Researcher: What is the starting design, and how does it sit on its target?

Modeller: It is a nanobody against a bacterial iron-only hydrogenase system regulator, lying across helices and an adjoining loop. The structures are predicted, and every effect on binding is a computed judgement of the interface, not a measurement.

Researcher: These are the sequences, numbered sequentially along each chain rather than by an antibody scheme.

Target: MDLRIAIVGIIVEDIKVSDKVNEVLHEYSQYIEGRMGLPKVDENVNVISIVMKAPQDEISAMTGKIGMIENVNCKAVYSRA

Nanobody: QVQLQESGGGLVQPGGSLRLSCAASGTDIGKWGAGWYRQAPGKERELVASIRKSGETDYAESVEGRFTISRDNVKNTLYLQMNSLKPEDTAMYYCRDVMATSWGQGTQVTVSS

Modelled complex:
């Protein structure tokens, strides 16, 4: 299984779901190479940036879960290699 | 210990319809969000439909207009209505809930003449 590198951007626009987002990130912690979080980038807006190294299937699974949470936007940018 | 059981797959001719079911236990299905993925032979699993807590739905471009995700909170069940099926829809289908930490066994959909 080939490993992919991706940057995953997460914008959380409701502090009531932040714990759930972090719970999902913890589930995939073995694949996370780095994380930056910026709380209160605006009123009720938190930003999380993740660097992942993982099989494509795992990146898609994590981003899908996070993206289906209410008031959360999640996108991945993949390396070409 | 969230458990999800997929069912309703089968063999169908192009243009046909199927309705997939996902029975959930250990969580209220879609409380934080839920969706359907599929994996065609030799390909990666892809999200094809999702539903948020509010009921807002989203679909992959390849299935929009043909597939409908829904849930029944009384039966604790997630559904995928698949209409106008095409051979490229052939795949193993999996449901997923935000609270689930593992995949179920899936249900096979085969579209062939």
């Amino acid at each position: 299984m080939d490993l992919r590198i991706a940057i995953v951007g997460i914008i959380v626009e409701d502090i009531k779901v932040s714990d759930k987002v972090n719970e999902v990130l913890h589930e995939y912690s073995q694949y996370i190479e780095g994380r930056m979080g910026l709380p209160k980038v605006d009123e009720n807006v938190n930003v999380i940036s993740i660097v992942m190294k993982a099989p494509q299937d795992e990146i898609s699974a994590m981003t899908g879960k996070i993206g289906m949470i209410e008031n959360v936007n999640c996108k991945a940018v993949y390396s070409r290699a | 210990q969230v458990q999800l059981q997929e069912s309703g797959g089968g063999l169908v001719q192009p243009g046909g319809s199927l309705r997939l079911s996902c029975a959930a236990s250990g969580t209220d299905i879609g409380k934080w969000g839920a969706g359907w993925y599929r994996q065609a032979p030799g390909k990666e699993r892809e999200l094809v439909a999702s539903i948020r807590k509010s009921g807002e739905t989203d679909y992959a471009e390849s299935v929009e207009g043909r597939f409908t995700i829904s849930r029944d909170n009384v039966k604790n069940t997630l559904y995928l209505q698949m209409n106008s099926l095409k051979p490229e829809d052939t795949a193993m289908y999996y449901c997923r809930d935000v609270m689930a930490t593992s995949w179920g066994q899936g249900t096979q959909v085969t579209v062939s003449s």

Which residues meet?

Modeller: The nanobody's CDR3 lies against target K20, E27, K65, M68 and I69, while CDR2 covers M68 and E70. W32 in CDR1 rests on target V17 and K20. From the framework, Y37 meets target A61 and R45 forms a salt bridge with D57.

Researcher: What does G35L do in CDR1?

Modeller: Predicted affinity decreases sharply. G35 only grazes target M68, and the mutant has no reliable pose. There may be no room for a leucine side chain.

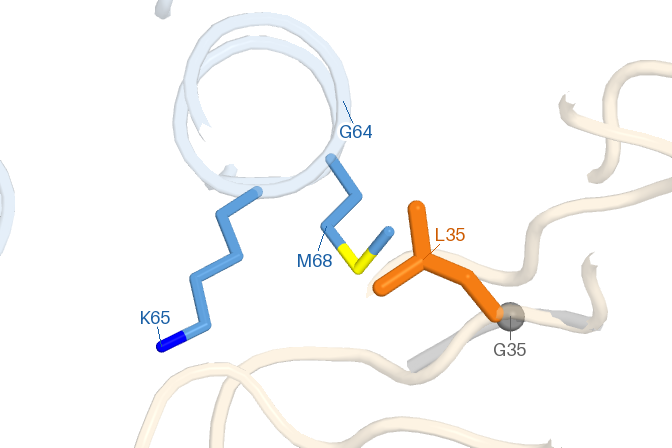
G35L overlaid on the earlier pose near target G64, K65 and M68, with the old residue gray, the new one orange and the target blue. In every panel, a dashed line is a polar contact in that particular model; some don't hold up in repeat predictions, and the text doesn't count them.

Researcher: How about S50H in CDR2 with V98F in CDR3?

Modeller: The predicted effect is strongly negative. S50 sits against target M68, while V98 nestles among K20, K65, M68 and I69. The mutant cannot be placed with confidence. Either ring could crowd these contacts.

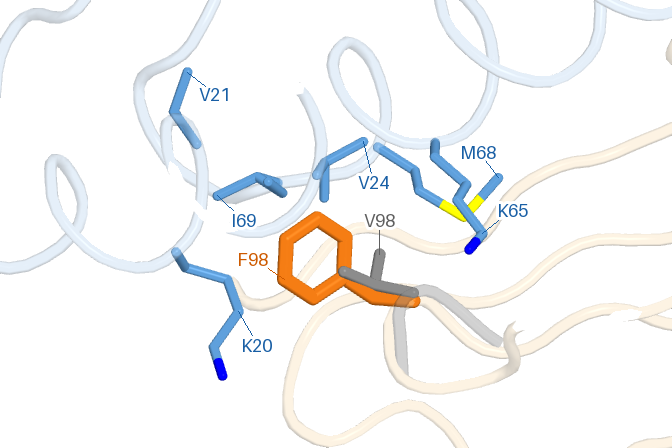
V98F overlaid on the earlier pose near target K20, K65, M68 and I69.

Researcher: And I51L in CDR2 with V98I?

Modeller: Predicted affinity decreases steeply, and the pose becomes uncertain. I51 hardly reaches target M68, whereas V98 is central. Both mutations conserve hydrophobicity, so shape may matter, but neither is tested alone.

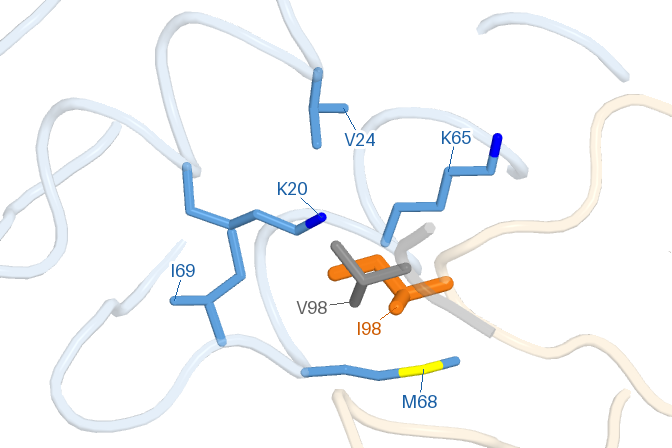
V98I beside target K20, V24, K65, M68 and I69.

Researcher: What happens with R52Y in CDR2 and T101I in CDR3?

Modeller: This pair has a large negative predicted effect. R52 hydrogen-bonds to the target backbone at G67 and V72 and lies along M68 and E70, while T101 touches E27. No dependable pose emerges. Tyrosine removes a positive charge near one glutamate and isoleucine removes a hydroxyl near the other, so either could be responsible.

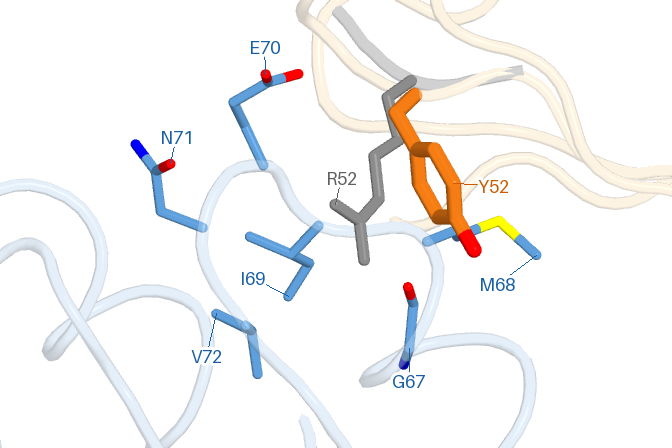
R52Y overlaid on the earlier pose near target G67, M68, E70 and V72.

Researcher: What about W32Y?

Modeller: Predicted affinity decreases. Tyrosine keeps the contact with target K20 but loses V17, suggesting that the broader tryptophan ring covers this patch better.

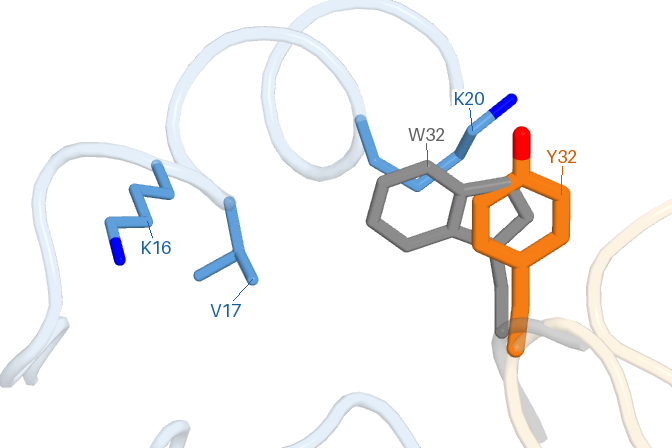
W32Y beside target K16, V17 and K20.

Researcher: How do R96D and T101G fare in CDR3?

Modeller: Their predicted effect is heavily negative. R96 forms a salt bridge with target E27 but also presses against the like-charged K65. The mutant's placement is unclear. Aspartate might repel E27, and glycine removes the side chain that touches it.

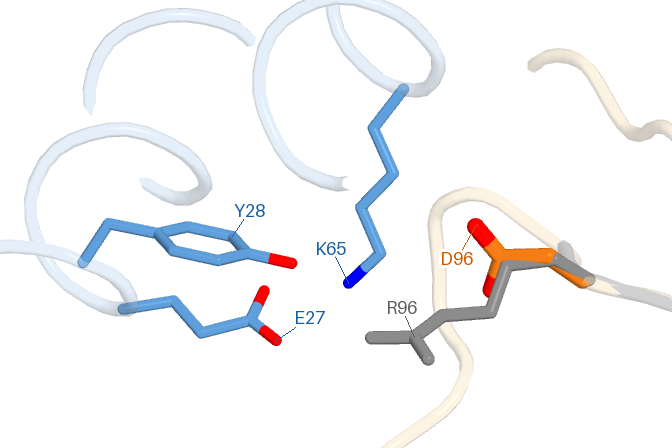
R96D overlaid on the earlier pose near target E27, Y28 and K65.

Researcher: What does S50R do with E56G, both in CDR2?

Modeller: There is a large decrease in predicted affinity, with no trustworthy pose. Removing E56 should ease repulsion from target E70, but arginine may be too bulky where serine meets M68. Glycine could also loosen the loop.

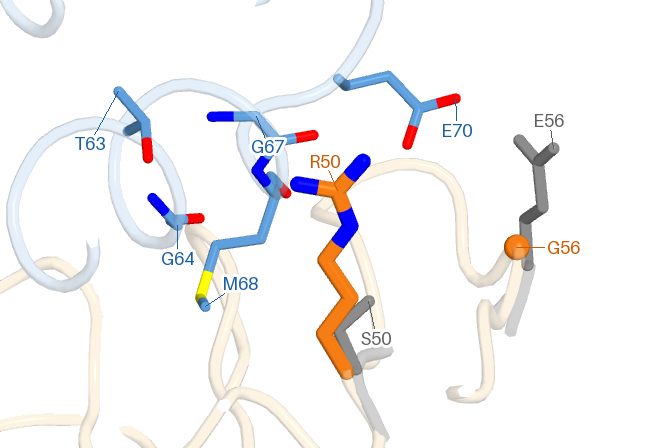
S50R and E56G overlaid on the earlier pose near target G64, G67, M68 and E70.

Researcher: And S50R with R52G?

Modeller: Predicted affinity again decreases greatly, and the pose is unresolved. Glycine cannot make R52's bonds to target G67 and V72. Crowding at position 50 is also possible, though S50R never appears alone.

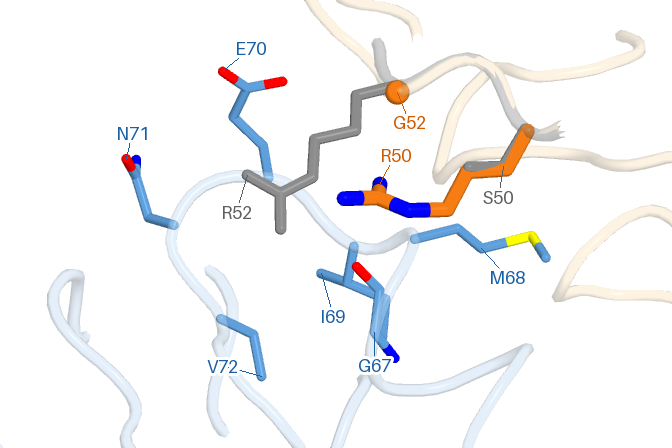
R52G and S50R overlaid on the earlier pose near target G67, M68, E70 and V72.

Researcher: What does R96Q do?

Modeller: Predicted affinity increases, so this mutant becomes the current lead. Glutamine stays against target K65 without repelling it, which plausibly outweighs losing the E27 salt bridge. Elsewhere, R52 gains contact and a backbone hydrogen bond with target I69. W32 leaves V17, R45 loses its salt bridge to D57, and V98 loses its backbone bond to K65.

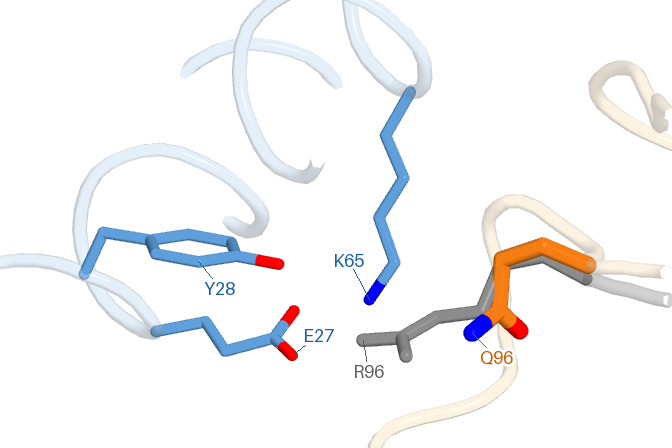
R96Q beside target E27, Y28 and K65.

Researcher: With Q96 carried forward, how about R52L?

Modeller: The predicted effect is strongly negative. Leucine still touches target M68 and E70, but the backbone bonds to G67, I69 and V72 disappear, along with the positive charge. Y37 gains contact with target M68 while S50 loses it, and V98 leaves K20. Hydrophobic contact alone seems insufficient here.

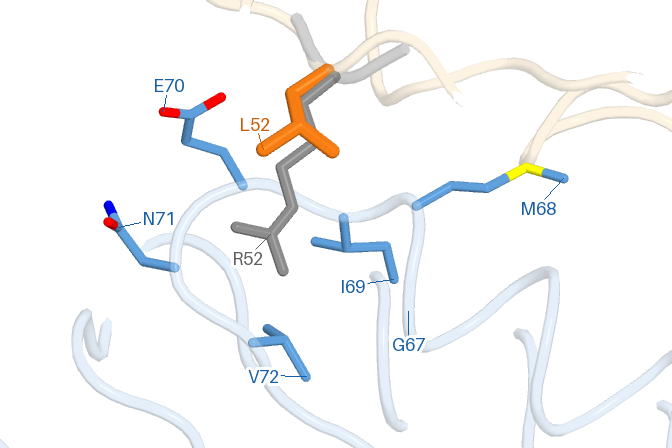
R52L beside target G67, M68, I69, E70 and V72.

Researcher: What about G33S in CDR1 with S50T?

Modeller: Predicted affinity decreases markedly, leaving no convincing pose. G33 skims target M68 and S50 rests on it. Both additions are small, so space may be tight, or the loop may need glycine's flexibility.

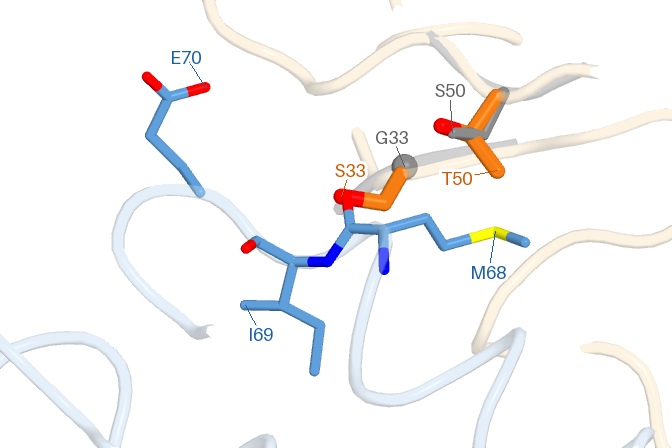
G33S and S50T overlaid on the earlier pose near target M68, I69 and E70.

Researcher: And A34S in CDR1 with R52K?

Modeller: The predicted effect is positive, and both join Q96 in the current lead. Serine, like alanine, only brushes target M68. Lysine lies against M68 and E70 but loses arginine's backbone bonds and I69 contact, so the contacts don't explain the gain. Leucine touches the same residues and fares far worse, suggesting that positive charge near E70 matters, although A34S confounds the comparison.

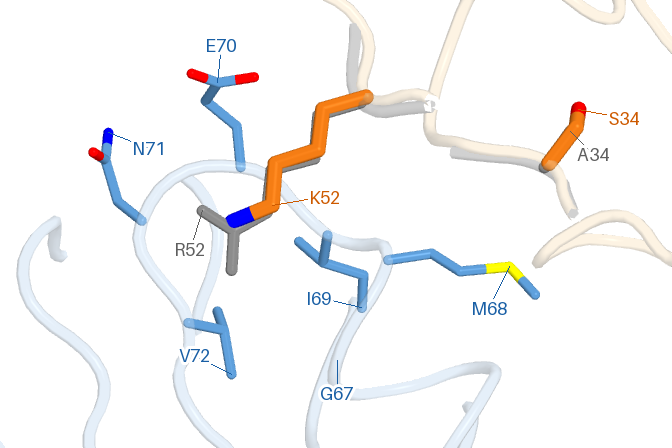
R52K and A34S with target G67, M68, E70 and V72.

Researcher: What does D97L do in CDR3?

Modeller: It decreases predicted affinity. Both side chains make only glancing contact with target K65, so the contacts offer no explanation. Aspartate may help shape the loop.

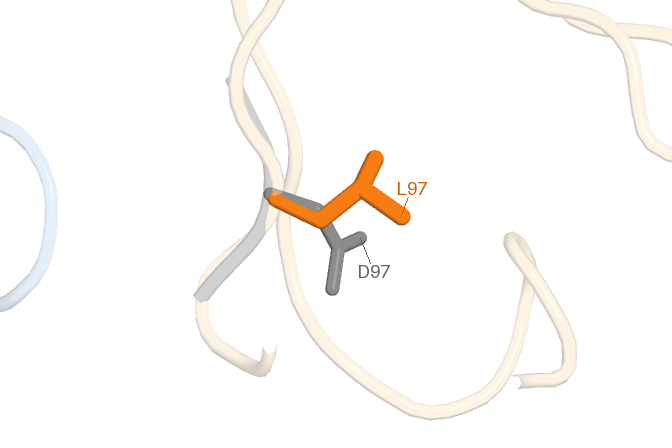
D97L, with no target residue close enough to be drawn.

Researcher: How does S34F fare?

Modeller: Its predicted effect is large and negative. Contact with target M68 stays marginal, and K52 even gains a backbone bond to V72. The ring may instead disturb the nanobody's own packing.

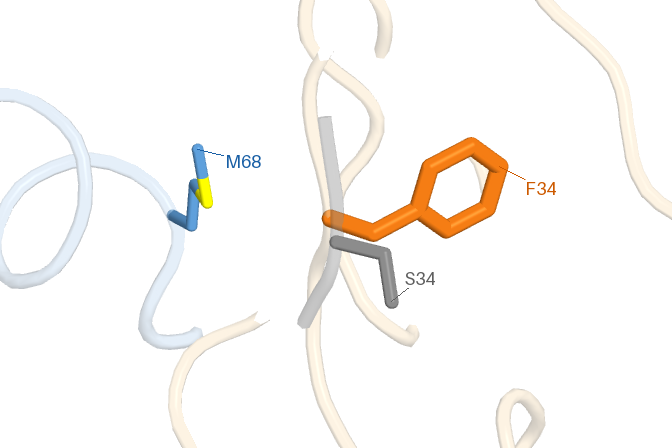
S34F beside target M68.

Researcher: What happens with Q96W and T101H?

Modeller: Predicted affinity increases, making this the current lead. W96 keeps contact with target K65, and now also lies against A61 and hydrogen-bonds to its backbone. H101 adds a hydrogen bond to E27. Y37 shifts its contact and backbone bond from target A61 to S60, and R45 loses its backbone bond to D57. Either mutation, or both, could supply the gain.

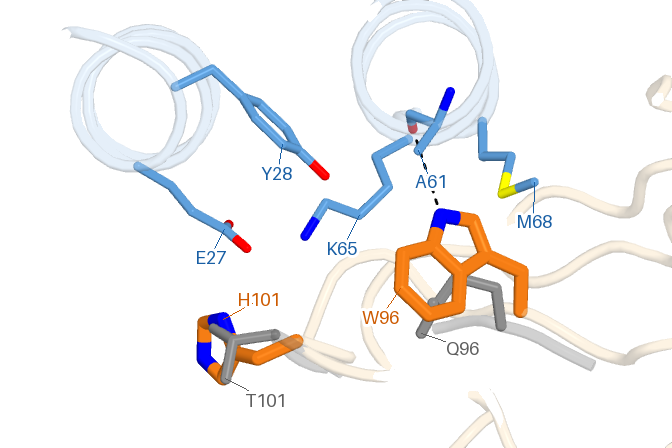
Q96W and T101H beside target E27, Y28, A61 and K65.

Researcher: And S54K in CDR2?

Modeller: The predicted effect is negative. Serine bonds to target E70 through both backbone and side chain. Lysine keeps the backbone bond but otherwise just rests against E70, forming no salt bridge. The short hydroxyl seems better positioned.

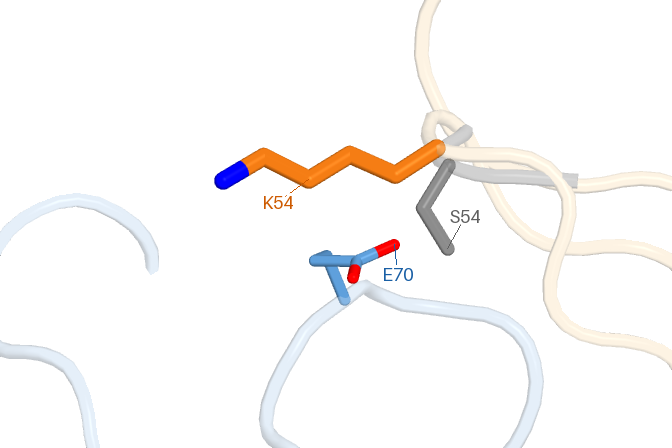
S54K beside target E70.

Researcher: Which design is best overall?

Modeller: The one carrying A34S, R52K, R96W and T101H. Its predicted affinity is far above the start's, and its modelled interface is confident.

Final sequence: QVQLQESGGGLVQPGGSLRLSCAASGTDIGKWGSGWYRQAPGKERELVASIKKSGETDYAESVEGRFTISRDNVKNTLYLQMNSLKPEDTAMYYCWDVMAHSWGQGTQVTVSS

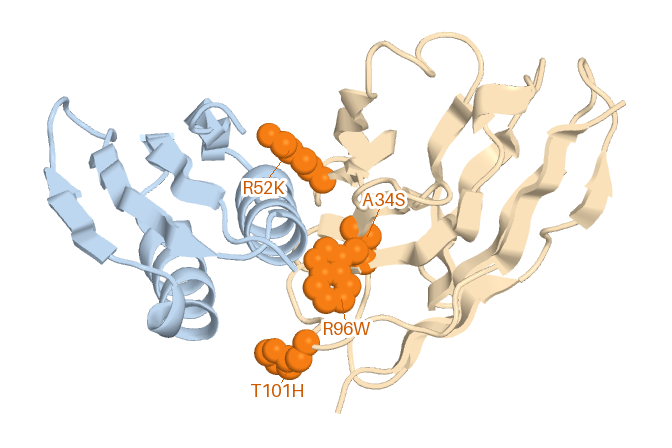
The final complex, with the target pale blue, the nanobody pale orange and the side chains that differ from the start as orange spheres.

Researcher: So what does this target want from a binder?

Modeller: Along the target's helices, the predictions favor tryptophan at binder position 32 against K20, and valine at 98 among K20, K65 and I69. They favor an uncharged hydrogen-bonding residue at 96 beside K65, with W96 and H101 the best pair for reaching A61 and E27. Framework Y37 and R45 hold target S60 and D57. Around target M68 and E70, they favor serines at binder positions 50 and 54 and a long, positive side chain at 52.

They disfavor bulk at binder positions 34 and 35, leucine at 52 or 97, and lysine at 54. Enlarging G33, S50 or V98 also looks risky, though that evidence comes only from paired mutations.